User: My target is a VOC family protein from Streptomyces. The site is mostly beta strands, with some adjoining loops, and my design is a 68-residue minibinder.

Target: MYFTPSPDEVGRWWSDALGAELHREEAGESVYTWLDVDGVEFGFHMADEKRNPHGGSTVTYWSVDDVDAVRQRLLDAGCTHHRGPLQVVPGRKICQVIDPFGIVIGLDGP

Starting binder: RRLRLDVADDPRAAALARRLLEAETDEDWAEAYAAAFELRKRYAGGRVRAFTVYDDDGNPLITFVVVN

This is the structural model for those sequences.
């Protein structure tokens, strides 16, 4: 789960980028949006500027079958390079990209 | 439904997650990731698809996700 001032905007962007259905829930003044990515919730919650400025202090690492291919797909969708790719051990590398809203996404795998 | 594991109030897990977030050199990043991967193996298994480490205040630090 990521904290953002714009759960609807961020959620819609990722829905379009991944081709996944966007879900939404309201509770009082709080908004939460999320996607289901292979049974895993990828969600965005309203940020409190005093405690959780948008997503700069947390990262999700996704284990994927082809780091280079997924990285390129995210770059093509509008993410930018952040870090790596870096070989951790033979046959496994890691990288990070940043979405247009400042959320850092990590990838690991072959 | 989604299968996930949350690791809260575990200072060893939180320290490893912070080390990974704060790594500034490629060597530190690779070493921190290797340590965090072993942590994932310790806590995640079987039917667990996602693994989140929290700090003492309940803020998420890092999530590891296995996607097909």
């Amino acid at each position: 789960m990521y904290f953002t001032p714009s759960p609807d905007e961020v959620g819609r962007w990722w829905s379009d980028a991944l081709g996944a259905e966007l879900h939404r829930e309201e509770a009082g003044e709080s908004v939460y949006t999320w996607l289901d990515v292979d049974g895993v919730e990828f969600g965005f919650h309203m940020a409190d500027e005093k405690r959780n400025p948008h997503g700069g202090s947390t990262v999700t690492y996704w284990s994927v079958d082809d780091v280079d291919a997924v990285r390129q797909r995210l770059l093509d969708a509008g993410c930018t390079h952040h870090r790596g790719p870096l070989q951790v051990v033979p046959g496994r590398k890691i990288c990070q990209v940043i979405d247009p809203f400042g959320i850092v996404i990590g990838l690991d795998g072959p | 439904r989604r299968l996930r594991l949350d690791v809260a109030d575990d200072p060893r897990a939180a320290a490893l997650a912070r080390r990974l977030l704060e790594a500034e050199t490629d060597e530190d990043w690779a070493e921190a990731y290797a340590a965090a991967f072993e942590l994932r193996k310790r806590y995640a298994g079987g039917r667990v698809r996602a693994f989140t480490v929290y700090d003492d205040d309940g803020n998420p630090l890092i999530t590891f996700v296995v996607v097909n």

How do they meet?

Model: The binder's third strand pairs with target Val59, Tyr61 and Ser63, while its second helix rests Trp29 and Tyr33 around target Tyr61 and Ile94. All structures and binding effects here are computed predictions, not laboratory measurements.

User: Imagine the binder with F37Y+L61Y+T63Q. How would its affinity compare?

Model: Predicted affinity is lower. Binder Tyr37 and Gln63 add hydrogen bonds to target Arg92 and Thr60, respectively, but binder position 61 loses its backbone bonds to target Thr58 and Val59. Frayed strand pairing may outweigh the gains.

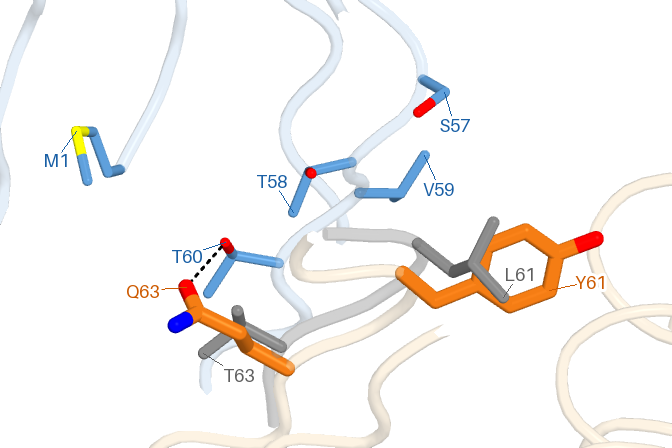
T63Q and L61Y are shown near target Thr58, Val59 and Thr60, with old side chains gray, new ones orange and target residues blue. Dashes in these pictures mark polar contacts in a single prediction; the text follows the consensus of the predictions, so the two can differ.

User: Does I62Y bind more or less avidly than the starting design?

Model: Less avidly, by prediction. Ile62, in the binder's third strand, only grazes target Thr58, Val59 and Tyr61. The tyrosine variant cannot be placed reliably, perhaps because the ring is too bulky.

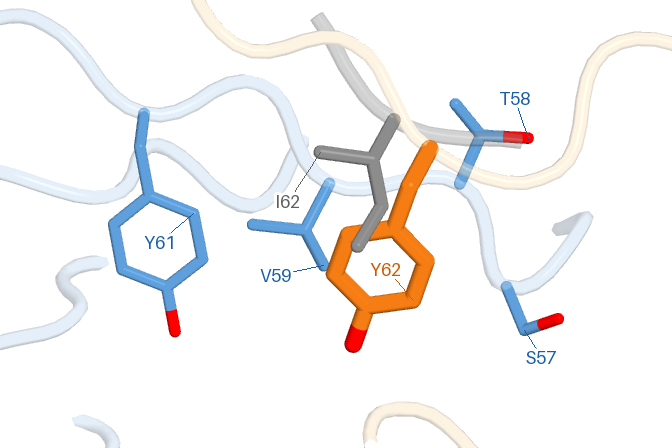
I62Y is shown beside target Thr58, Val59 and Tyr61.

User: Does W29F make the binder stickier?

Model: No, it is modelled as less sticky. Binder Trp29 hydrogen-bonds to target Tyr61 and nestles against target Arg83, Gly84, Leu86, Ile94, Cys95 and Gln96. Phenylalanine, smaller and lacking the ring NH, loses that bond and reaches only target Tyr61, Arg83 and Ile94. Binder Leu20, Leu21 and Ala23 also lose contacts.

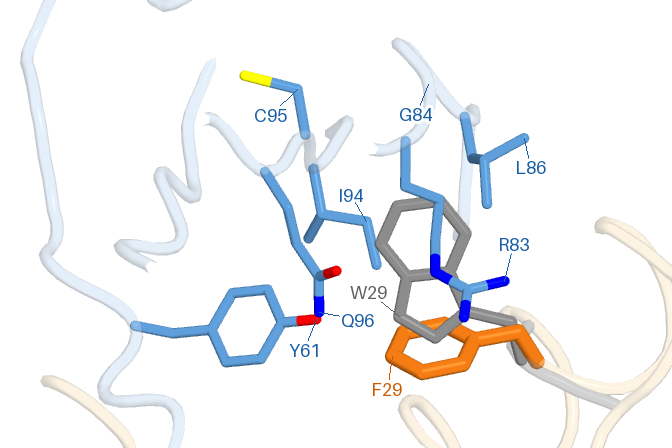
W29F is shown among target Tyr61, Arg83, Leu86 and Ile94.

User: Should I prioritize A23M?

Model: No, predicted binding falls sharply. Ala23, in a binder loop, hydrogen-bonds through its backbone to target Arg83. With methionine no dependable complex emerges, suggesting that the loop accommodates a longer side chain poorly.

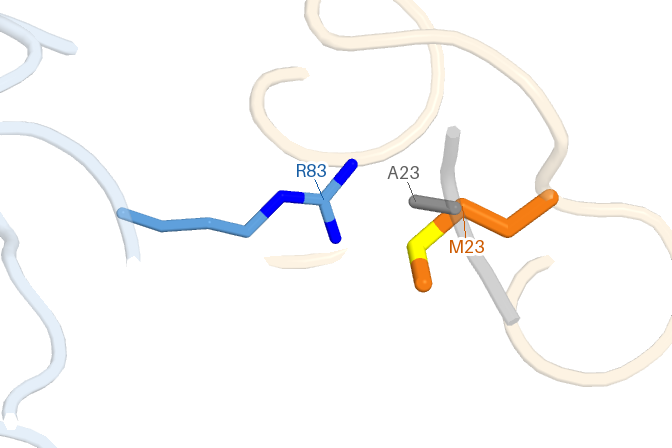
A23M is shown near target Arg83.

User: Suppose only V65W changes. What happens to affinity?

Model: It is expected to drop. Binder Val65 touches target Val40 and Trp62 and pairs with the backbone of target Tyr61 and Ser63. Tryptophan adds contact with target Thr60 but loses the Ser63 bond, and binder Leu20, Leu21 and Leu61 lose contacts too. Its bulk may push the strands out of alignment.

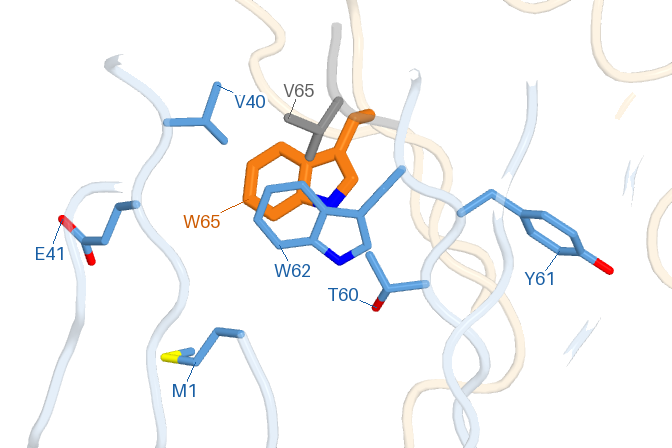
V65W is shown with target Val40, Thr60 and Trp62.

User: Is L20F+Y33W+R49E a more or less avid binder?

Model: Far less avid in the prediction, with no trustworthy bound arrangement. Originally, binder Leu20 and Tyr33 lean on target Tyr61, and binder Arg49 bonds to the backbone of target Asp38. Larger rings might crowd that tyrosine, and glutamate might repel the aspartate, but these effects cannot be separated.

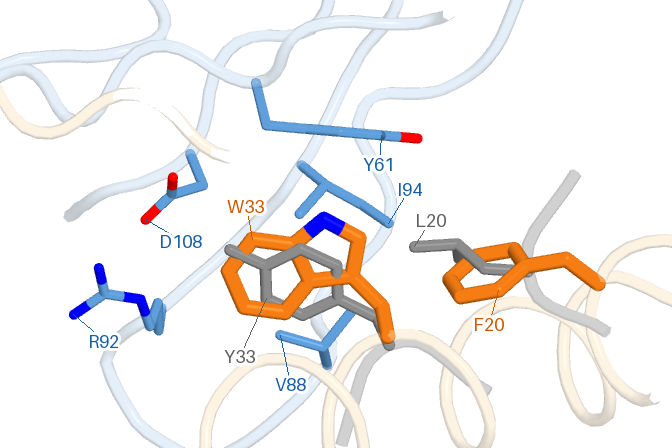
Y33W and L20F are shown around target Tyr61, Ile94 and Asp108.

User: Is R2I+R40L+L61V any stickier?

Model: No, it is computed to be less sticky. Leucine cannot maintain binder Arg40's salt bridge to target Asp108. Binder position 2 also loses touch with target Gly39, and binder position 61 loses its backbone bond to target Thr58. Any of these could contribute.

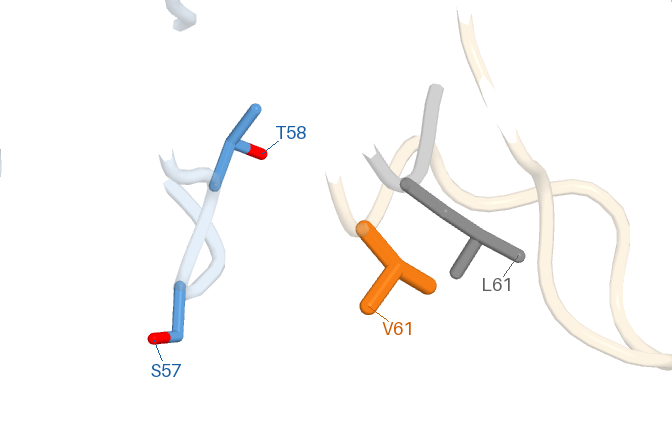
L61V is shown beside target Ser57 and Thr58.

User: Does V66T deserve priority?

Model: Yes, predicted binding rises, making this variant the current lead. Like valine, threonine at this third-strand position only brushes target Val40 and Ser63, although binder Val67 now reaches target Val64. Threonine keeps a branched shape suited to strands while adding polarity, but its own contacts do not explain the gain.

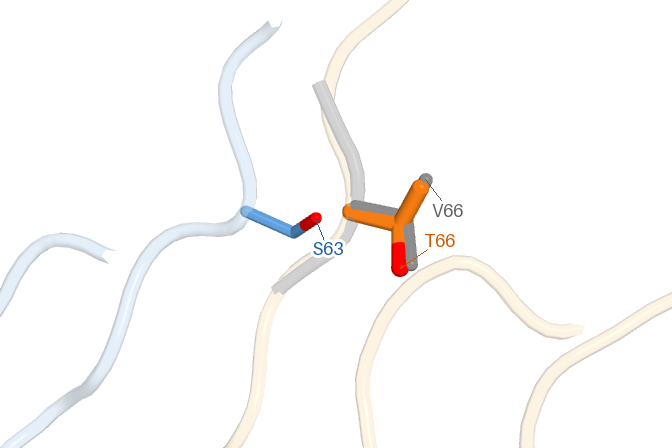
V66T is shown next to target Ser63.

User: Picture the current lead with R4N. How does affinity compare?

Model: Modelled affinity is lower. Arg4, in the binder's first strand, hydrogen-bonds to the backbone of target Glu41. Asparagine, probably too short, makes no lasting contact, and binder Val67 lets go of target Val64.

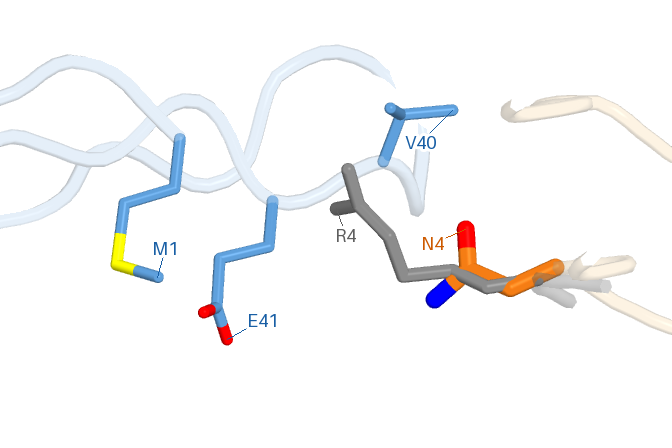
R4N is shown near target Met1, Val40 and Glu41.

User: Would W29S+F64V+T66Y bind more or less avidly?

Model: Much less avidly, according to the prediction, which finds no reliable placement. Serine removes binder Trp29's broad packing surface, valine removes binder Phe64's ring from target Tyr61, and tyrosine replaces the helpful threonine. Losing tryptophan plausibly matters, given W29F, but is not isolated here.

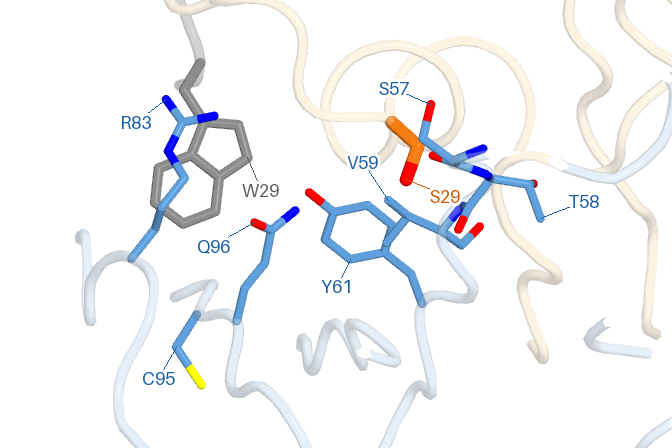
W29S is shown near target Tyr61, Arg83 and Gln96, with the variant overlaid on the earlier design's pose.

User: Does A23D improve stickiness?

Model: No, the variant is predicted to be far less sticky. Aspartate might seem a good partner for target Arg83, but binder Ala23 bonds to it through the backbone, and the edited binder has no convincing bound position. Since methionine fares similarly, small size seems important here.

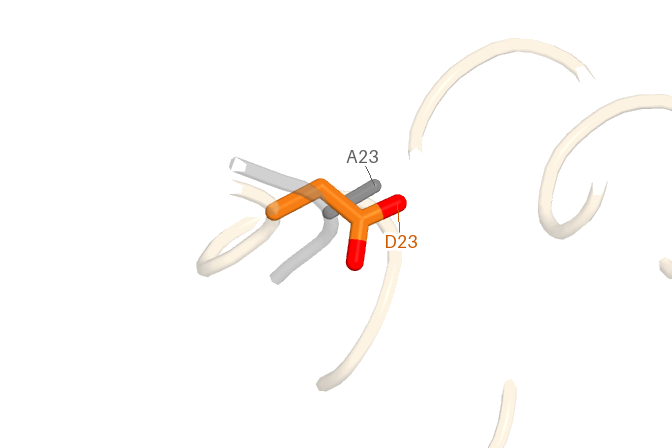
A23D is shown with no target residue close enough to draw.

User: Should A36L+I62V+V65A be high on my list to make?

Model: Yes, computed binding rises, and it becomes the current lead. Binder Val62 now rests on target Tyr61. Binder Ala65 gives up target Val40 but keeps its strand pairing and its contact with target Trp62, while binder position 36 stays off the interface.

Binder Pro60 gains contacts with target Phe3 and Thr58, and binder Thr66 with target Ser63, although the Arg40 salt bridge from the binder and the contact with target Val64 disappear. Smaller side chains may let the strand settle better, but no single edit can be credited.

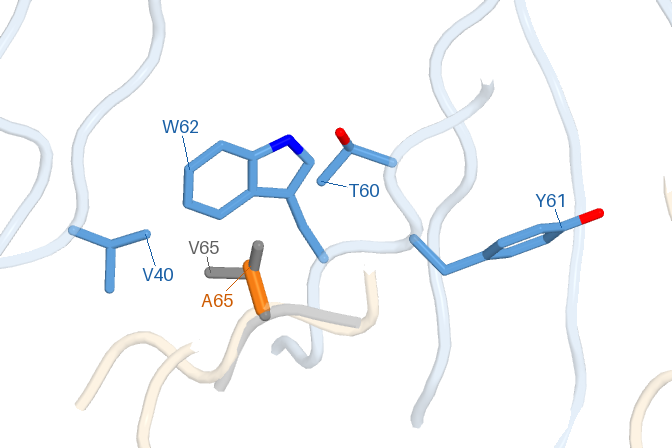
V65A is shown with target Val40, Tyr61 and Trp62.

User: If that lead carries D26E+Y33L+A50T, where does affinity go?

Model: Far lower, as modelled. Binder Tyr33 contacts target Tyr61, Val88 and Ile94 and hydrogen-bonds to target Asp108; leucine retains only the Tyr61 and Ile94 contacts. Binder Glu26 still meets target Leu86, and binder Thr50 remains marginal, so the missing polar ring is a reasonable suspect.

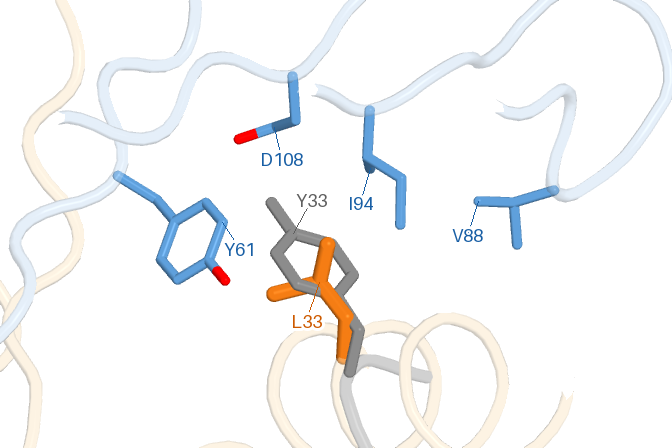
Y33L is shown among target Tyr61, Val88, Ile94 and Asp108.

User: Does Y33H+A34R+F37S bind less or more avidly?

Model: More avidly, by prediction, so it becomes the current lead. In the binder's second helix, His33 still touches target Tyr61 and Ile94 and hydrogen-bonds to target Asp108, which leucine cannot do. Binder Arg34 skims target Val88 and Val89, and binder Ser37 skims target Arg92. A smaller polar ring appears sufficient, though these contacts leave the improvement unexplained.

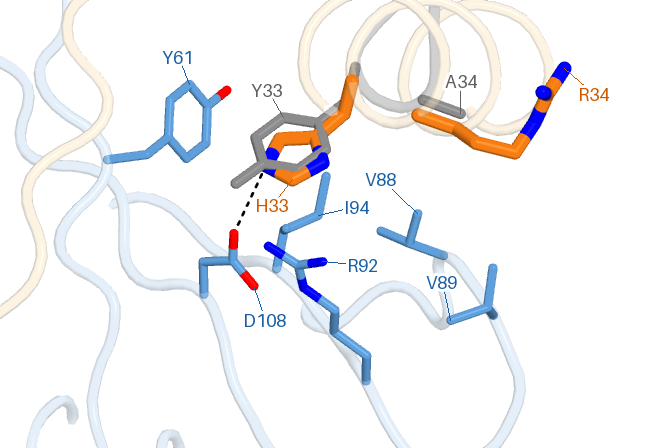
Y33H and A34R are shown near target Tyr61, Val88, Val89 and Asp108.

User: Would R2N+A30R+N59R make it stickier?

Model: No, it is expected to be about equally sticky, so the current lead stands. Binder Arg30 keeps alanine's contact with target Leu86, adds target Val88 and bonds to the backbone of target Gln87. The binder's loop positions 2 and 59 make little or no contact before or after. Extra contacts need not bring a net gain.

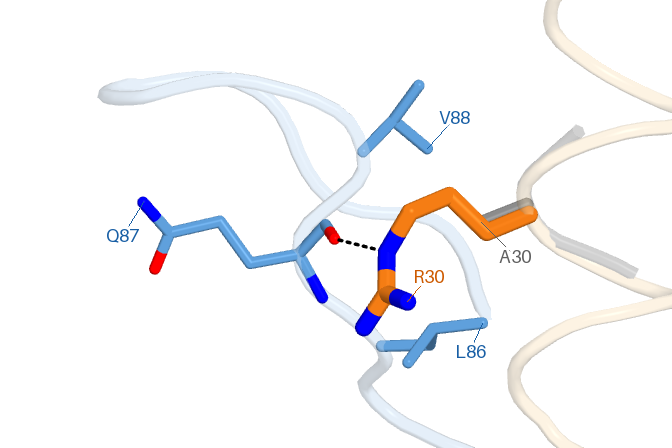
A30R is shown beside target Leu86, Gln87 and Val88.

User: Is R4E+L20F+V67N worth prioritizing?

Model: No, predicted binding falls steeply. Binder Val67 lies against target Val37, Asp38 and Trp62, whereas polar asparagine keeps only the aspartate contact. Binder Phe20 still meets target Tyr61, but binder His33 no longer does, possibly through crowding. Binder Glu4 may also be repelled by target Glu41. Each edit's share is unclear.

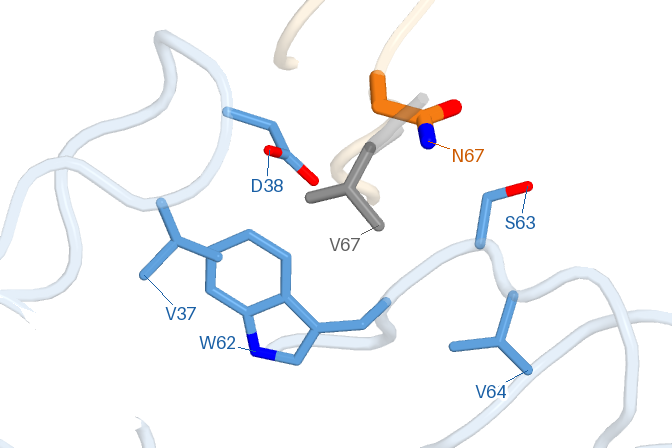
V67N is shown with target Val37, Asp38 and Trp62.

User: Imagine L21I+A50G+T66D instead. How would affinity compare with the current lead?

Model: Computed affinity is much lower. Leu21, in the binder's first helix, sits against target Thr58 and Val59, while isoleucine merely grazes target Ser57. Binder Gly50 loses a faint contact with target Val40, and binder Asp66 still touches target Ser63. Glycine and aspartate both suit strands poorly, which may explain why binder Leu61, Val62 and Val67 lose contacts, even as its Thr25 and Pro60 gain some.

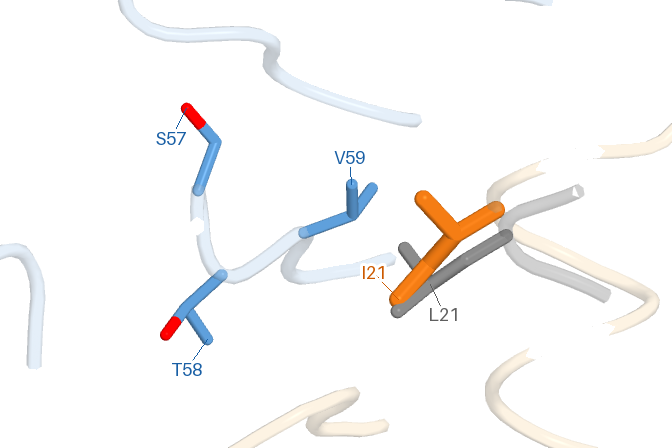
L21I is shown near target Ser57, Thr58 and Val59.

User: Which design comes out best overall?

Model: The one carrying Y33H+A34R+A36L+F37S+I62V+V65A+V66T, which has a confidently modelled interface and is predicted to bind far better than the start.

Final binder: RRLRLDVADDPRAAALARRLLEAETDEDWAEAHRALSELRKRYAGGRVRAFTVYDDDGNPLVTFATVN

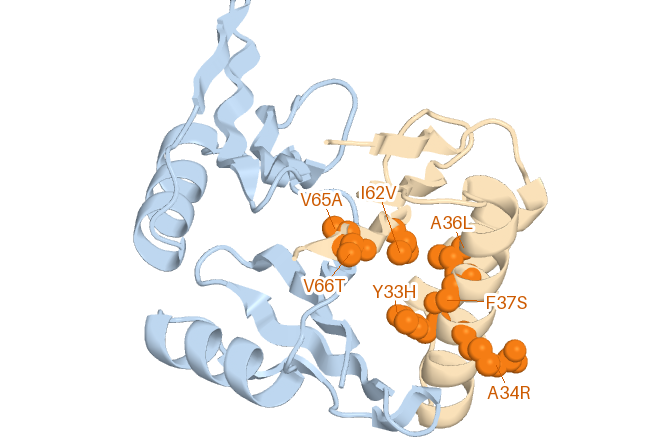
The final complex is shown with the target pale blue, the binder pale orange and side chains that differ from the start as orange spheres.

User: What does this target want from a binder?

Model: The predictions favor intact backbone bonding from binder positions 60, 61, 63 and 65 to the target stretch from Thr58 to Ser63. Along that binder strand, they favor compact side chains at 62 and 65 and threonine at 66, with hydrophobic Leu61, Phe64 and Val67 retained.

On the binder's helical side, they favor tryptophan at 29 for broad packing and its bond to target Tyr61, a hydrogen-bonding ring at 33 facing target Asp108, and alanine at 23 beside target Arg83. The best design also keeps its Leu20 and Leu21.

They disfavor large aromatics at binder positions 62 and 65, enlarging Ala23, shrinking Trp29 and shortening Arg4. The preferences at binder positions 20, 21, 33, 61, 64 and 67 are less certain, because those positions change only alongside other edits.